The starting design was a 64-residue minibinder that lay with its first helix against the abasic site processing protein of Intestinibaculum porci.

Target sequence: MCGSYLLDRAILASLQKYAKEELTGETRDIKPSDWAPVILYHDTFCVQKMQWGFLGKSGLLINARAETALEKVTFKESLQKRRCLIPTRQFYEWDHDHQKISFRYQNGYLMYLAGFYDRQGHYIIITTKANQSVAPYHDRMPLILEPKELKMWFDDRYVEDLLKKKPPLVKAHKAYEQLCLFGEEDK

Starting design: MFDYEDFTIEEILMILQVNDLLGAPPDDELFKFLTKLKEKYKDNKTFKKAYKKYKKRYKKYKKQ

The two are predicted to dock like this:
Amino acid sequence: MCGSYLLDRAILASLQKYAKEELTGETRDIKPSDWAPVILYHDTFCVQKMQWGFLGKSGLLINARAETALEKVTFKESLQKRRCLIPTRQFYEWDHDHQKISFRYQNGYLMYLAGFYDRQGHYIIITTKANQSVAPYHDRMPLILEPKELKMWFDDRYVEDLLKKKPPLVKAHKAYEQLCLFGEEDK
Amino acid sequence: MFDYEDFTIEEILMILQVNDLLGAPPDDELFKFLTKLKEKYKDNKTFKKAYKKYKKRYKKYKKQ
């Protein structure tokens, strides 16, 4: 389950011209129920702040599985009619030792997570089976779209194929491991 | 709204990446700022490529 991702100020700055509302703010981790900018397409790209999670009877729903989202009554209409992209530099998972692992492209490029939203301005991040770069840490990962797929995500003809795609490889980093790497080698 | 002087070069490159991918119209303030950075980052291949691409879009947009 993807439960957190990074929104940095460069993302906010780059998206401002696509938004009618102010997007100013500092770099921060986005958590369930937080407001964050998402990218929409209505004849052109635009940006809107939305709240992460659908409010369900049993709590907040923050992810939907790519394998079944089109079959679930809770998600189907939103996924069919209201798709979005969630821009981030990195997402986080916690491994079974409760260590926070960040995942980003090796080159530091921005990644775009596939999502969808409801009429009230709540969004869901779509997850898929972890690929080999994530599987050692967690069995799910966000459905990451590549640059050529961004506009295809807003075209109904490609949605089912994109829901089945294998995401690109990412690089895992422990949040504090960089501070400790040279200490271990000094032994 | 945003002061480009406060951003790192990596952040500036990310802003350029998003603008290119989403087809944003060129921005006078950003172009002036990038031009000021041209000499500072003349040996940075990523910056040179992004600047050249942005400058081409800027000039084309201004001719309209």
């Amino acid at each position: 389950m993807c439960g957190s991702y990074l929104l940095d100020r460069a993302i906010l700055a780059s998206l401002q011209k696509y938004a009618k509302e102010e997007l100013t703010g500092e770099t921060r981790d986005i958590k369930p129920s937080d407001w964050a900018p998402v990218i929409l397409y209505h004849d052109t790209f635009c940006v809107q702040k939305m709240q992460w999670g659908f409010l369900g009877k049993s709590g907040l729903l923050i992810n939907a599985r790519a394998e079944t989202a089109l079959e679930k009554v809770t998600f189907k209409e939103s996924l069919q009619k209201r798709r979005c992209l969630i821009p981030t530099r990195q997402f986080y998972e916690w491994d079974h030792d409760h260590q926070k692992i960040s995942f980003r492209y090796q080159n530091g490029y921005l990644m775009y997570l596939a999502g969808f939203y409801d009429r009230q301005g709540h969004y869901i991040i779509i997850t898929t089976k972890a690929n080999q770069s994530v599987a050692p840490y967690h069995d799910r990962m966000p459905l990451i779209l590549e640059p050529k797929e961004l506009k295809m995500w807003f075209d109904d003809r490609y949605v089912e194929d994109l829901l089945k795609k294998k995401p690109p490889l990412v690089k895992a980093h422990k949040a504090y491991e960089q501070l400790c790497l040279f200490g271990e080698e000094d032994k | 709204m945003f002061d480009y002087e406060d951003f790192t070069i990596e952040e500036i490159l990310m802003i350029l990446q998003v603008n290119d991918l989403l087809g944003a119209p060129p921005d006078d303030e950003l172009f002036k700022f990038l031009t000021k950075l041209k000499e500072k980052y003349k040996d940075n291949k990523t910056f040179k490529k992004a600047y050249k691409k942005y400058k081409k879009r800027y000039k084309k947009y201004k001719k309209q």

Along that helix, binder E11 formed a salt bridge with target R9, and binder M14, I15 and V18 covered a surface around target A10, S14, R89 and L110. Binder Q17 met target Y109, while binder L21 and L22 reached target Y112, P147, Y18 and F45. The binder's N-terminal loop rested along the target helix running from R9 to Q16, and the loop after its first helix made backbone hydrogen bonds to target K17 and Y18. All structures and outcomes described here were computed rather than measured.

Trial 1 tested E11R, and the predicted binding outlook was far worse than for the parent, the best design up to that point. The glutamate had paired with target R9 and touched A10, whereas the variant could not be placed reliably on the target. Reversing the charge probably turned attraction to R9 into repulsion.

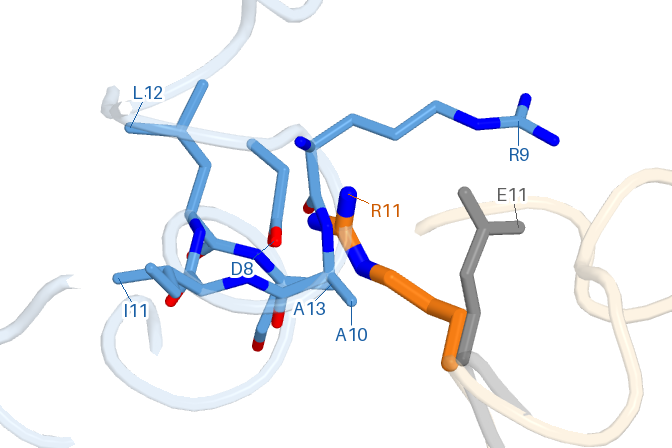
E11R laid onto the parent's pose near target R9 and A10, with the old side chain gray, the new one orange and target residues blue. Only one of the repeated predictions is pictured each time, with dashes for its possible hydrogen bonds; the text counts only contacts that most of the models share.

For the I15V variant in trial 2, binding was expected to be on par with the parent's. Isoleucine had rested against target A10 and S14, which the shorter valine only grazed. New contacts elsewhere, including binder L21 with target L150, may have compensated. The parent was retained.

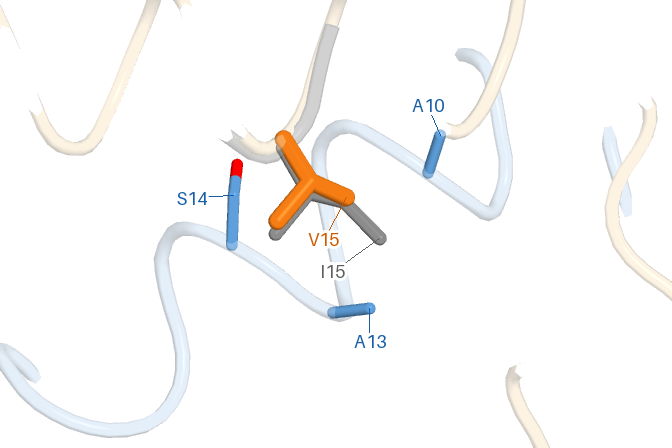
I15V beside target A10, A13 and S14.

With F2I in trial 3, the binder was expected to bind about as tightly as the parent. Phenylalanine had lain against target L12 and A13, while isoleucine found no lasting contact. Binder M1 also lost target Q16, and binder L21 gained target L150. The ring appeared dispensable, but the mutation was not adopted.

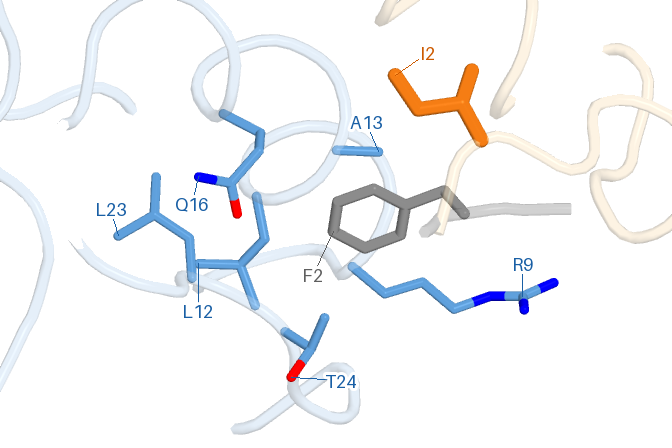
F2I near target L12, A13 and Q16.

In trial 4, E11V yielded a binder predicted to grip the target less firmly than the parent. Valine could not supply the salt bridge to target R9, and no dependable binding arrangement emerged. Taken with E11R, this suggested that the acidic group itself mattered, beyond simply avoiding a positive charge.

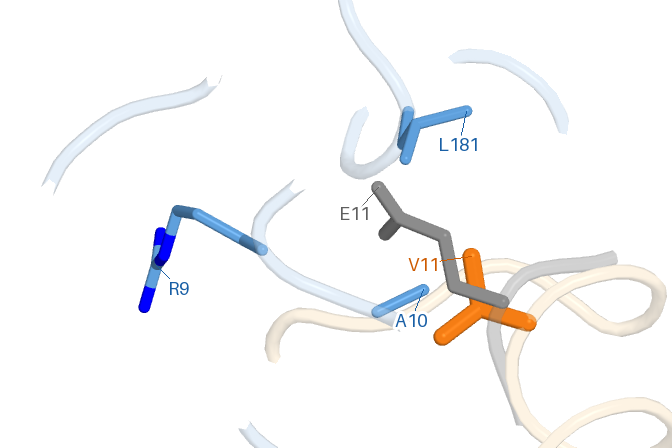
E11V next to target R9 and A10.

As a result of D6Y in trial 5, much predicted affinity was lost. Binder D6 had made a backbone hydrogen bond to target R9, and the variant's placement was uncertain. A backbone bond does not require a particular side chain, so aspartate may have contributed by shaping the loop or by holding negative charge near the arginine.

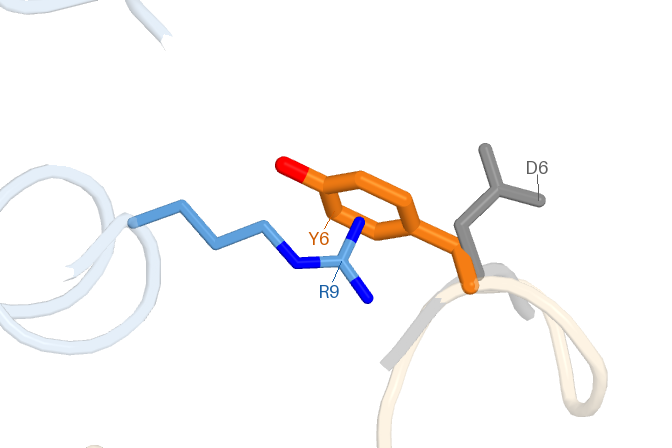
D6Y laid onto the parent's pose beside target R9.

Trial 6, A24R, was a predicted regression from the parent. Arginine preserved alanine's contact and backbone hydrogen bond with target Y18 and also reached target K17. That added contact brought like charges together, which may have cost more than the extra packing returned.

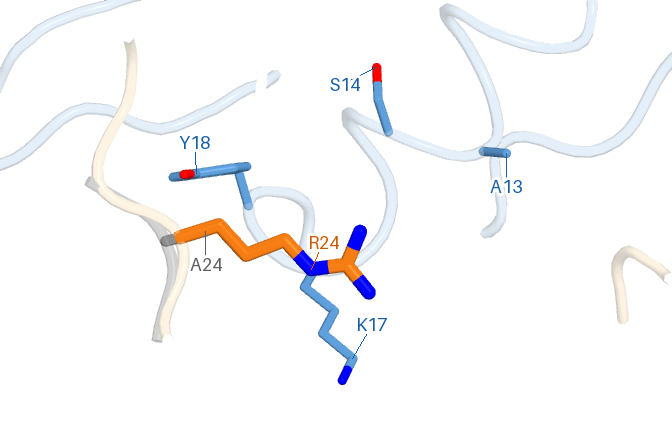
A24R alongside target K17 and Y18.

For M1Q in trial 7, the computed binding outlook was strongly negative. Methionine had leaned on target Q16 and E22, but the glutamine variant had no well-defined position on the target. A polar amide may have been a poor substitute for the flexible, hydrophobic side chain, although the uncertain structure left the cause open.

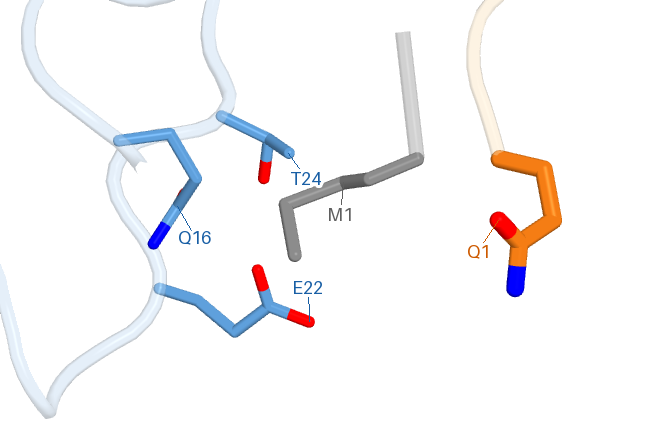
M1Q laid onto the parent's pose near target Q16, E22 and T24.

The F7Q variant in trial 8 was expected to bind more weakly than the parent. The phenyl ring had covered target R9 and A13, and without it the binder could not be positioned with confidence. Glutamine presumably lacked the broad nonpolar face that suited alanine's methyl group and arginine's aliphatic stem.

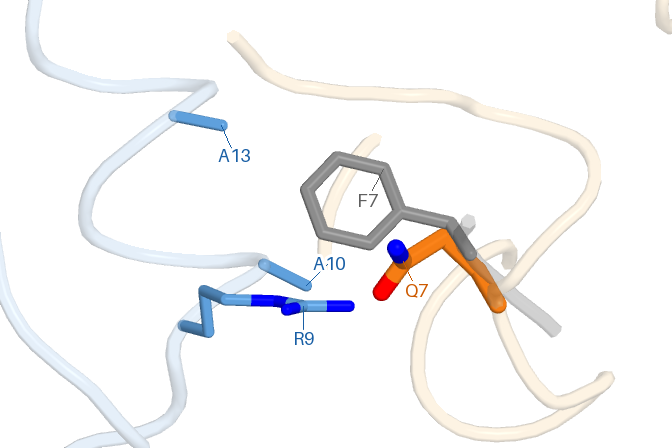
F7Q beside target R9, A10 and A13.

With M14T in trial 9, the binder was expected to bind more tightly. Methionine had touched target D8, A10, R89 and L110. Threonine gave up D8, stayed against A10 and L110, and formed a hydrogen bond to R89. That polar partnership plausibly outweighed the lost packing, which included binder M1 with target Q16 and binder I15 with target A10. The M14T design became the parent.

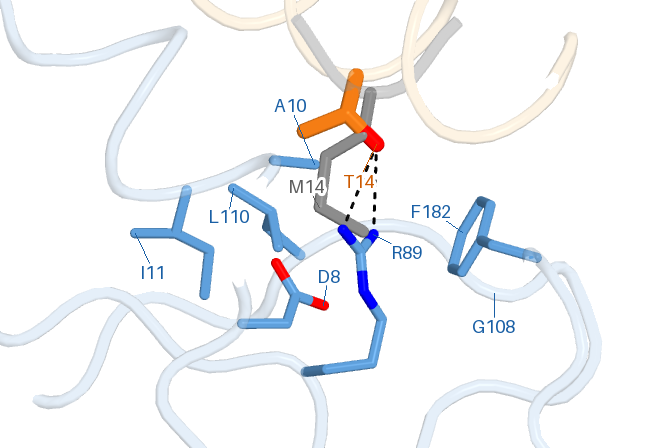
M14T among target D8, A10, R89 and L110.

In trial 10, F2W gave a binder modelled to hold the target about as firmly as the new parent. Tryptophan maintained the contacts with target L12 and A13 and extended to T24, while binder P25 gained a backbone hydrogen bond to target K17. As with F2I, the position seemed tolerant of a different hydrophobic shape, and the parent stood.

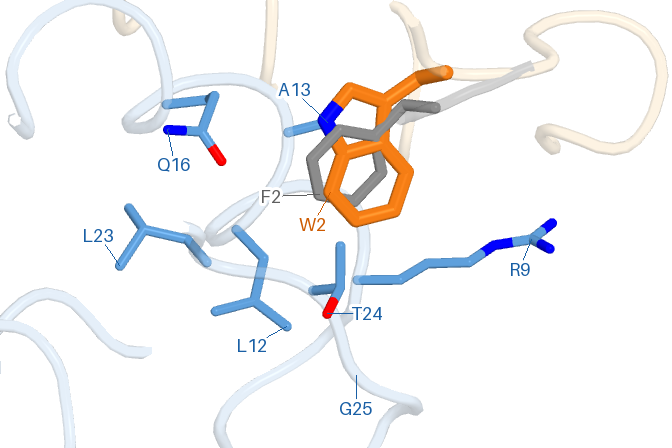
F2W near target L12, A13 and T24.

Through L21W in trial 11, predicted affinity was lost. Both side chains sat against target Y112, P147 and L150, so the larger ring acquired no new partner. It may have fitted this hydrophobic patch less comfortably than leucine. The backbone bond between binder P25 and target K17 appeared here too, without preventing the decline.

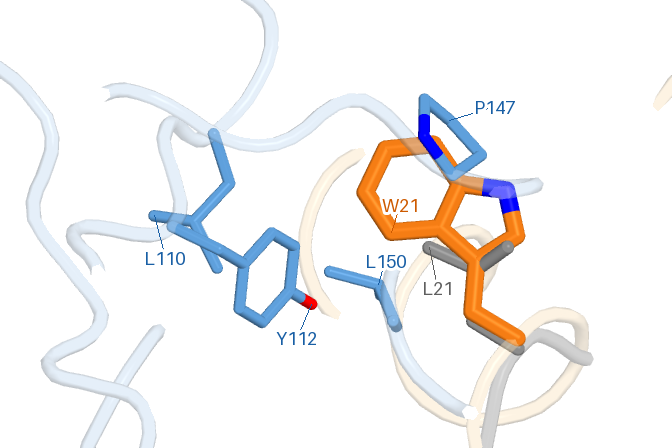
L21W against target Y112, P147 and L150.

Trial 12, E10Y, brought essentially no predicted change from the parent. The glutamate had made no persistent contact, whereas tyrosine lay against target R89. Aromatic rings can pair favorably with arginine, but this contact apparently added little, and the mutation was not carried forward.

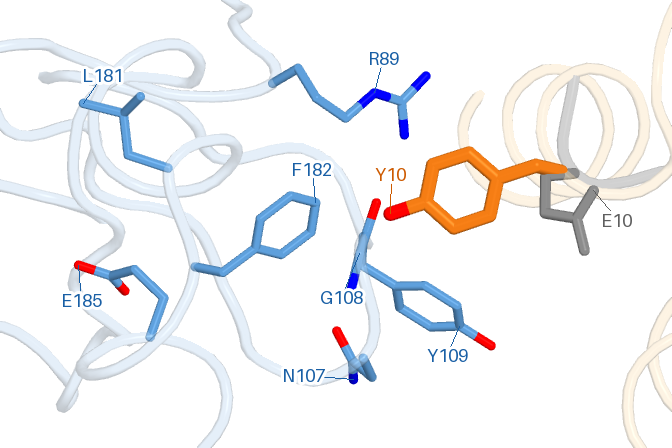
E10Y near target R89, G108 and Y109.

For Y54N in trial 13, the predicted binding outlook was far poorer than the parent's. Neither residue at this site in the binder's third helix steadily touched the target, so direct contacts did not explain the result. Elsewhere, binder D27 lost the salt bridge it had made to target K17 in the parent, while binder P25 gained a backbone bond to that lysine. The tyrosine may have supported the binder's fold and thereby positioned this loop.

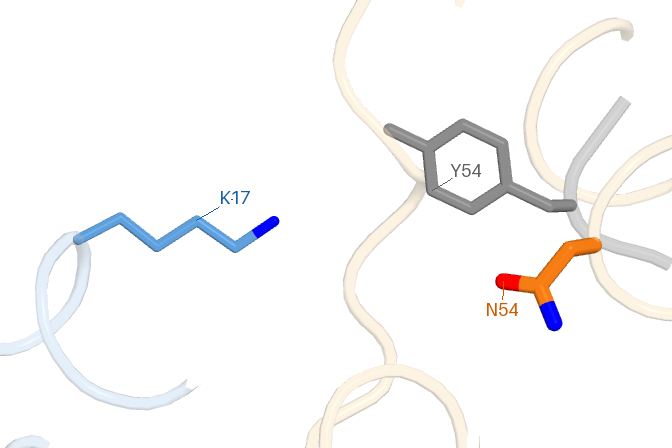
Y54N shown with target K17.

For the Q17R variant in trial 14, binding was expected to be stronger than the parent's. Glutamine had rested on target Y109, and arginine kept that contact while adding a hydrogen bond to the same residue. Its longer reach and hydrogen-donating guanidinium group probably made this possible. Q17R joined M14T in the parent.

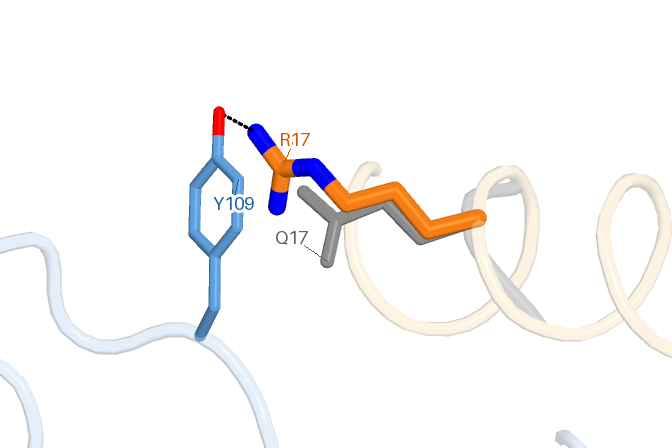
Q17R beside target Y109.

With E5K in trial 15, the binder was expected to bind about as tightly as before. Neither glutamate nor lysine engaged the target consistently from this loop position, which likely explained why a charge reversal was tolerated here but not at binder E11. The parent was unchanged.

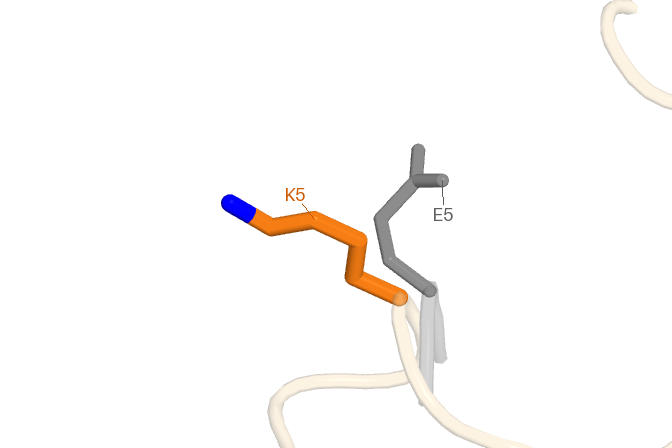
E5K, with no target residue close enough to be drawn.

In trial 16, V18I produced a binder predicted to grip the target less firmly than the parent. Isoleucine retained valine's contact with target S14 and reached L110, but binder I15 lost its contact with target A13. The extra carbon may have nudged the helix out of a closer fit.

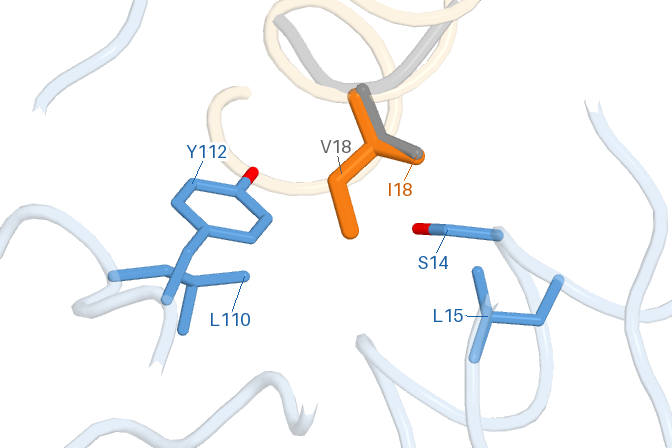
V18I near target S14 and L110.

As a result of F7Y in trial 17, computed affinity fell. Tyrosine covered target R9 and A13 as phenylalanine had, but binder F2 came away from target L12. The hydroxyl may have displaced the N-terminal loop. Together with F7Q, this pointed to a preference for a fully nonpolar side chain at binder position 7.

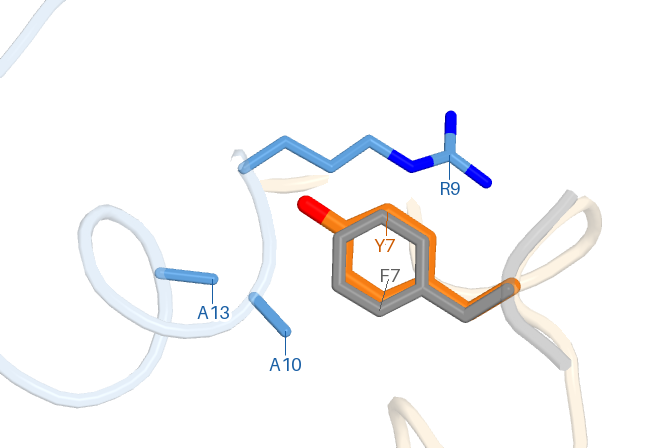
F7Y beside target R9, A10 and A13.

Trial 18, A24L, was a predicted improvement on the parent. Alanine had touched target K17 and Y18, with a backbone hydrogen bond to the latter, while leucine kept only the packing against Y18. Around it, binder P25 gained both contact and a backbone bond with target Y18, binder L22 left that tyrosine, and binder D27 settled against target K17. The benefit probably came from this reseating of the loop. Comparison with A24R suggested that added bulk was useful when nonpolar and uncharged. A24L was kept.

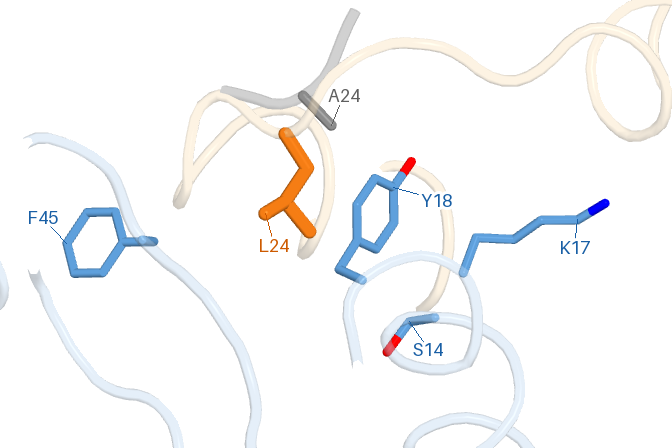
A24L near target K17, Y18 and F45.

The best design overall combined M14T, Q17R and A24L. It was predicted to bind far better than the starting design, and its interface was modelled with confidence.

Final design: MFDYEDFTIEEILTILRVNDLLGLPPDDELFKFLTKLKEKYKDNKTFKKAYKKYKKRYKKYKKQ

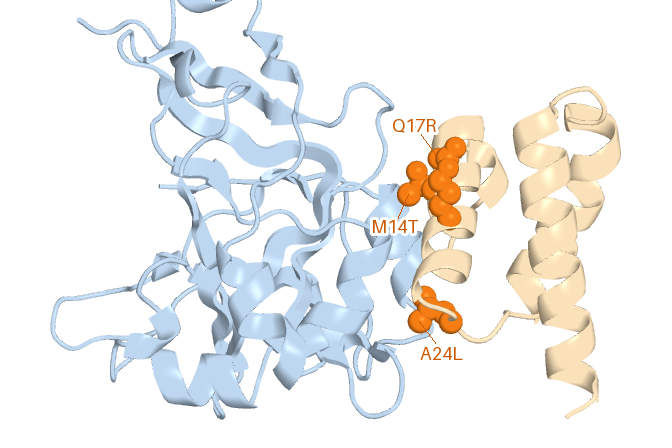
The whole final complex, with the target pale blue, the binder pale orange and the side chains introduced by M14T, Q17R and A24L as orange spheres.

Taken together, the predictions favored a binder helix with specific polar partners for the target: acidic E11 for target R9, small hydroxyl-bearing T14 for target R89, and the long hydrogen-bond donor R17 for target Y109. On the same helix they preferred modest hydrophobic side chains, with binder V18 against target S14 and binder L21 in the patch formed by target Y112, P147 and L150. In the flanking loops they favored binder D6 and the nonpolar ring of F7 near target R9, and a leucine at binder position 24 against target Y18. Binder D27 and E29 formed salt bridges with target K17 in the final model, although neither was tested by mutation.

The predictions disfavored positive charge at binder positions 11 and 24, close to target R9 and K17, along with added polarity at binder position 7 and extra bulk at 18 or 21. They also argued for preserving binder Y54, despite its lack of steady target contact, and M1, although its contacts had faded by the final design. Binder positions 2, 5, 10 and 15 tolerated the substitutions tried. Extra contact alone was an unreliable guide: each predicted gain came with a new or rearranged hydrogen bond to the target, at R89, Y109 or Y18.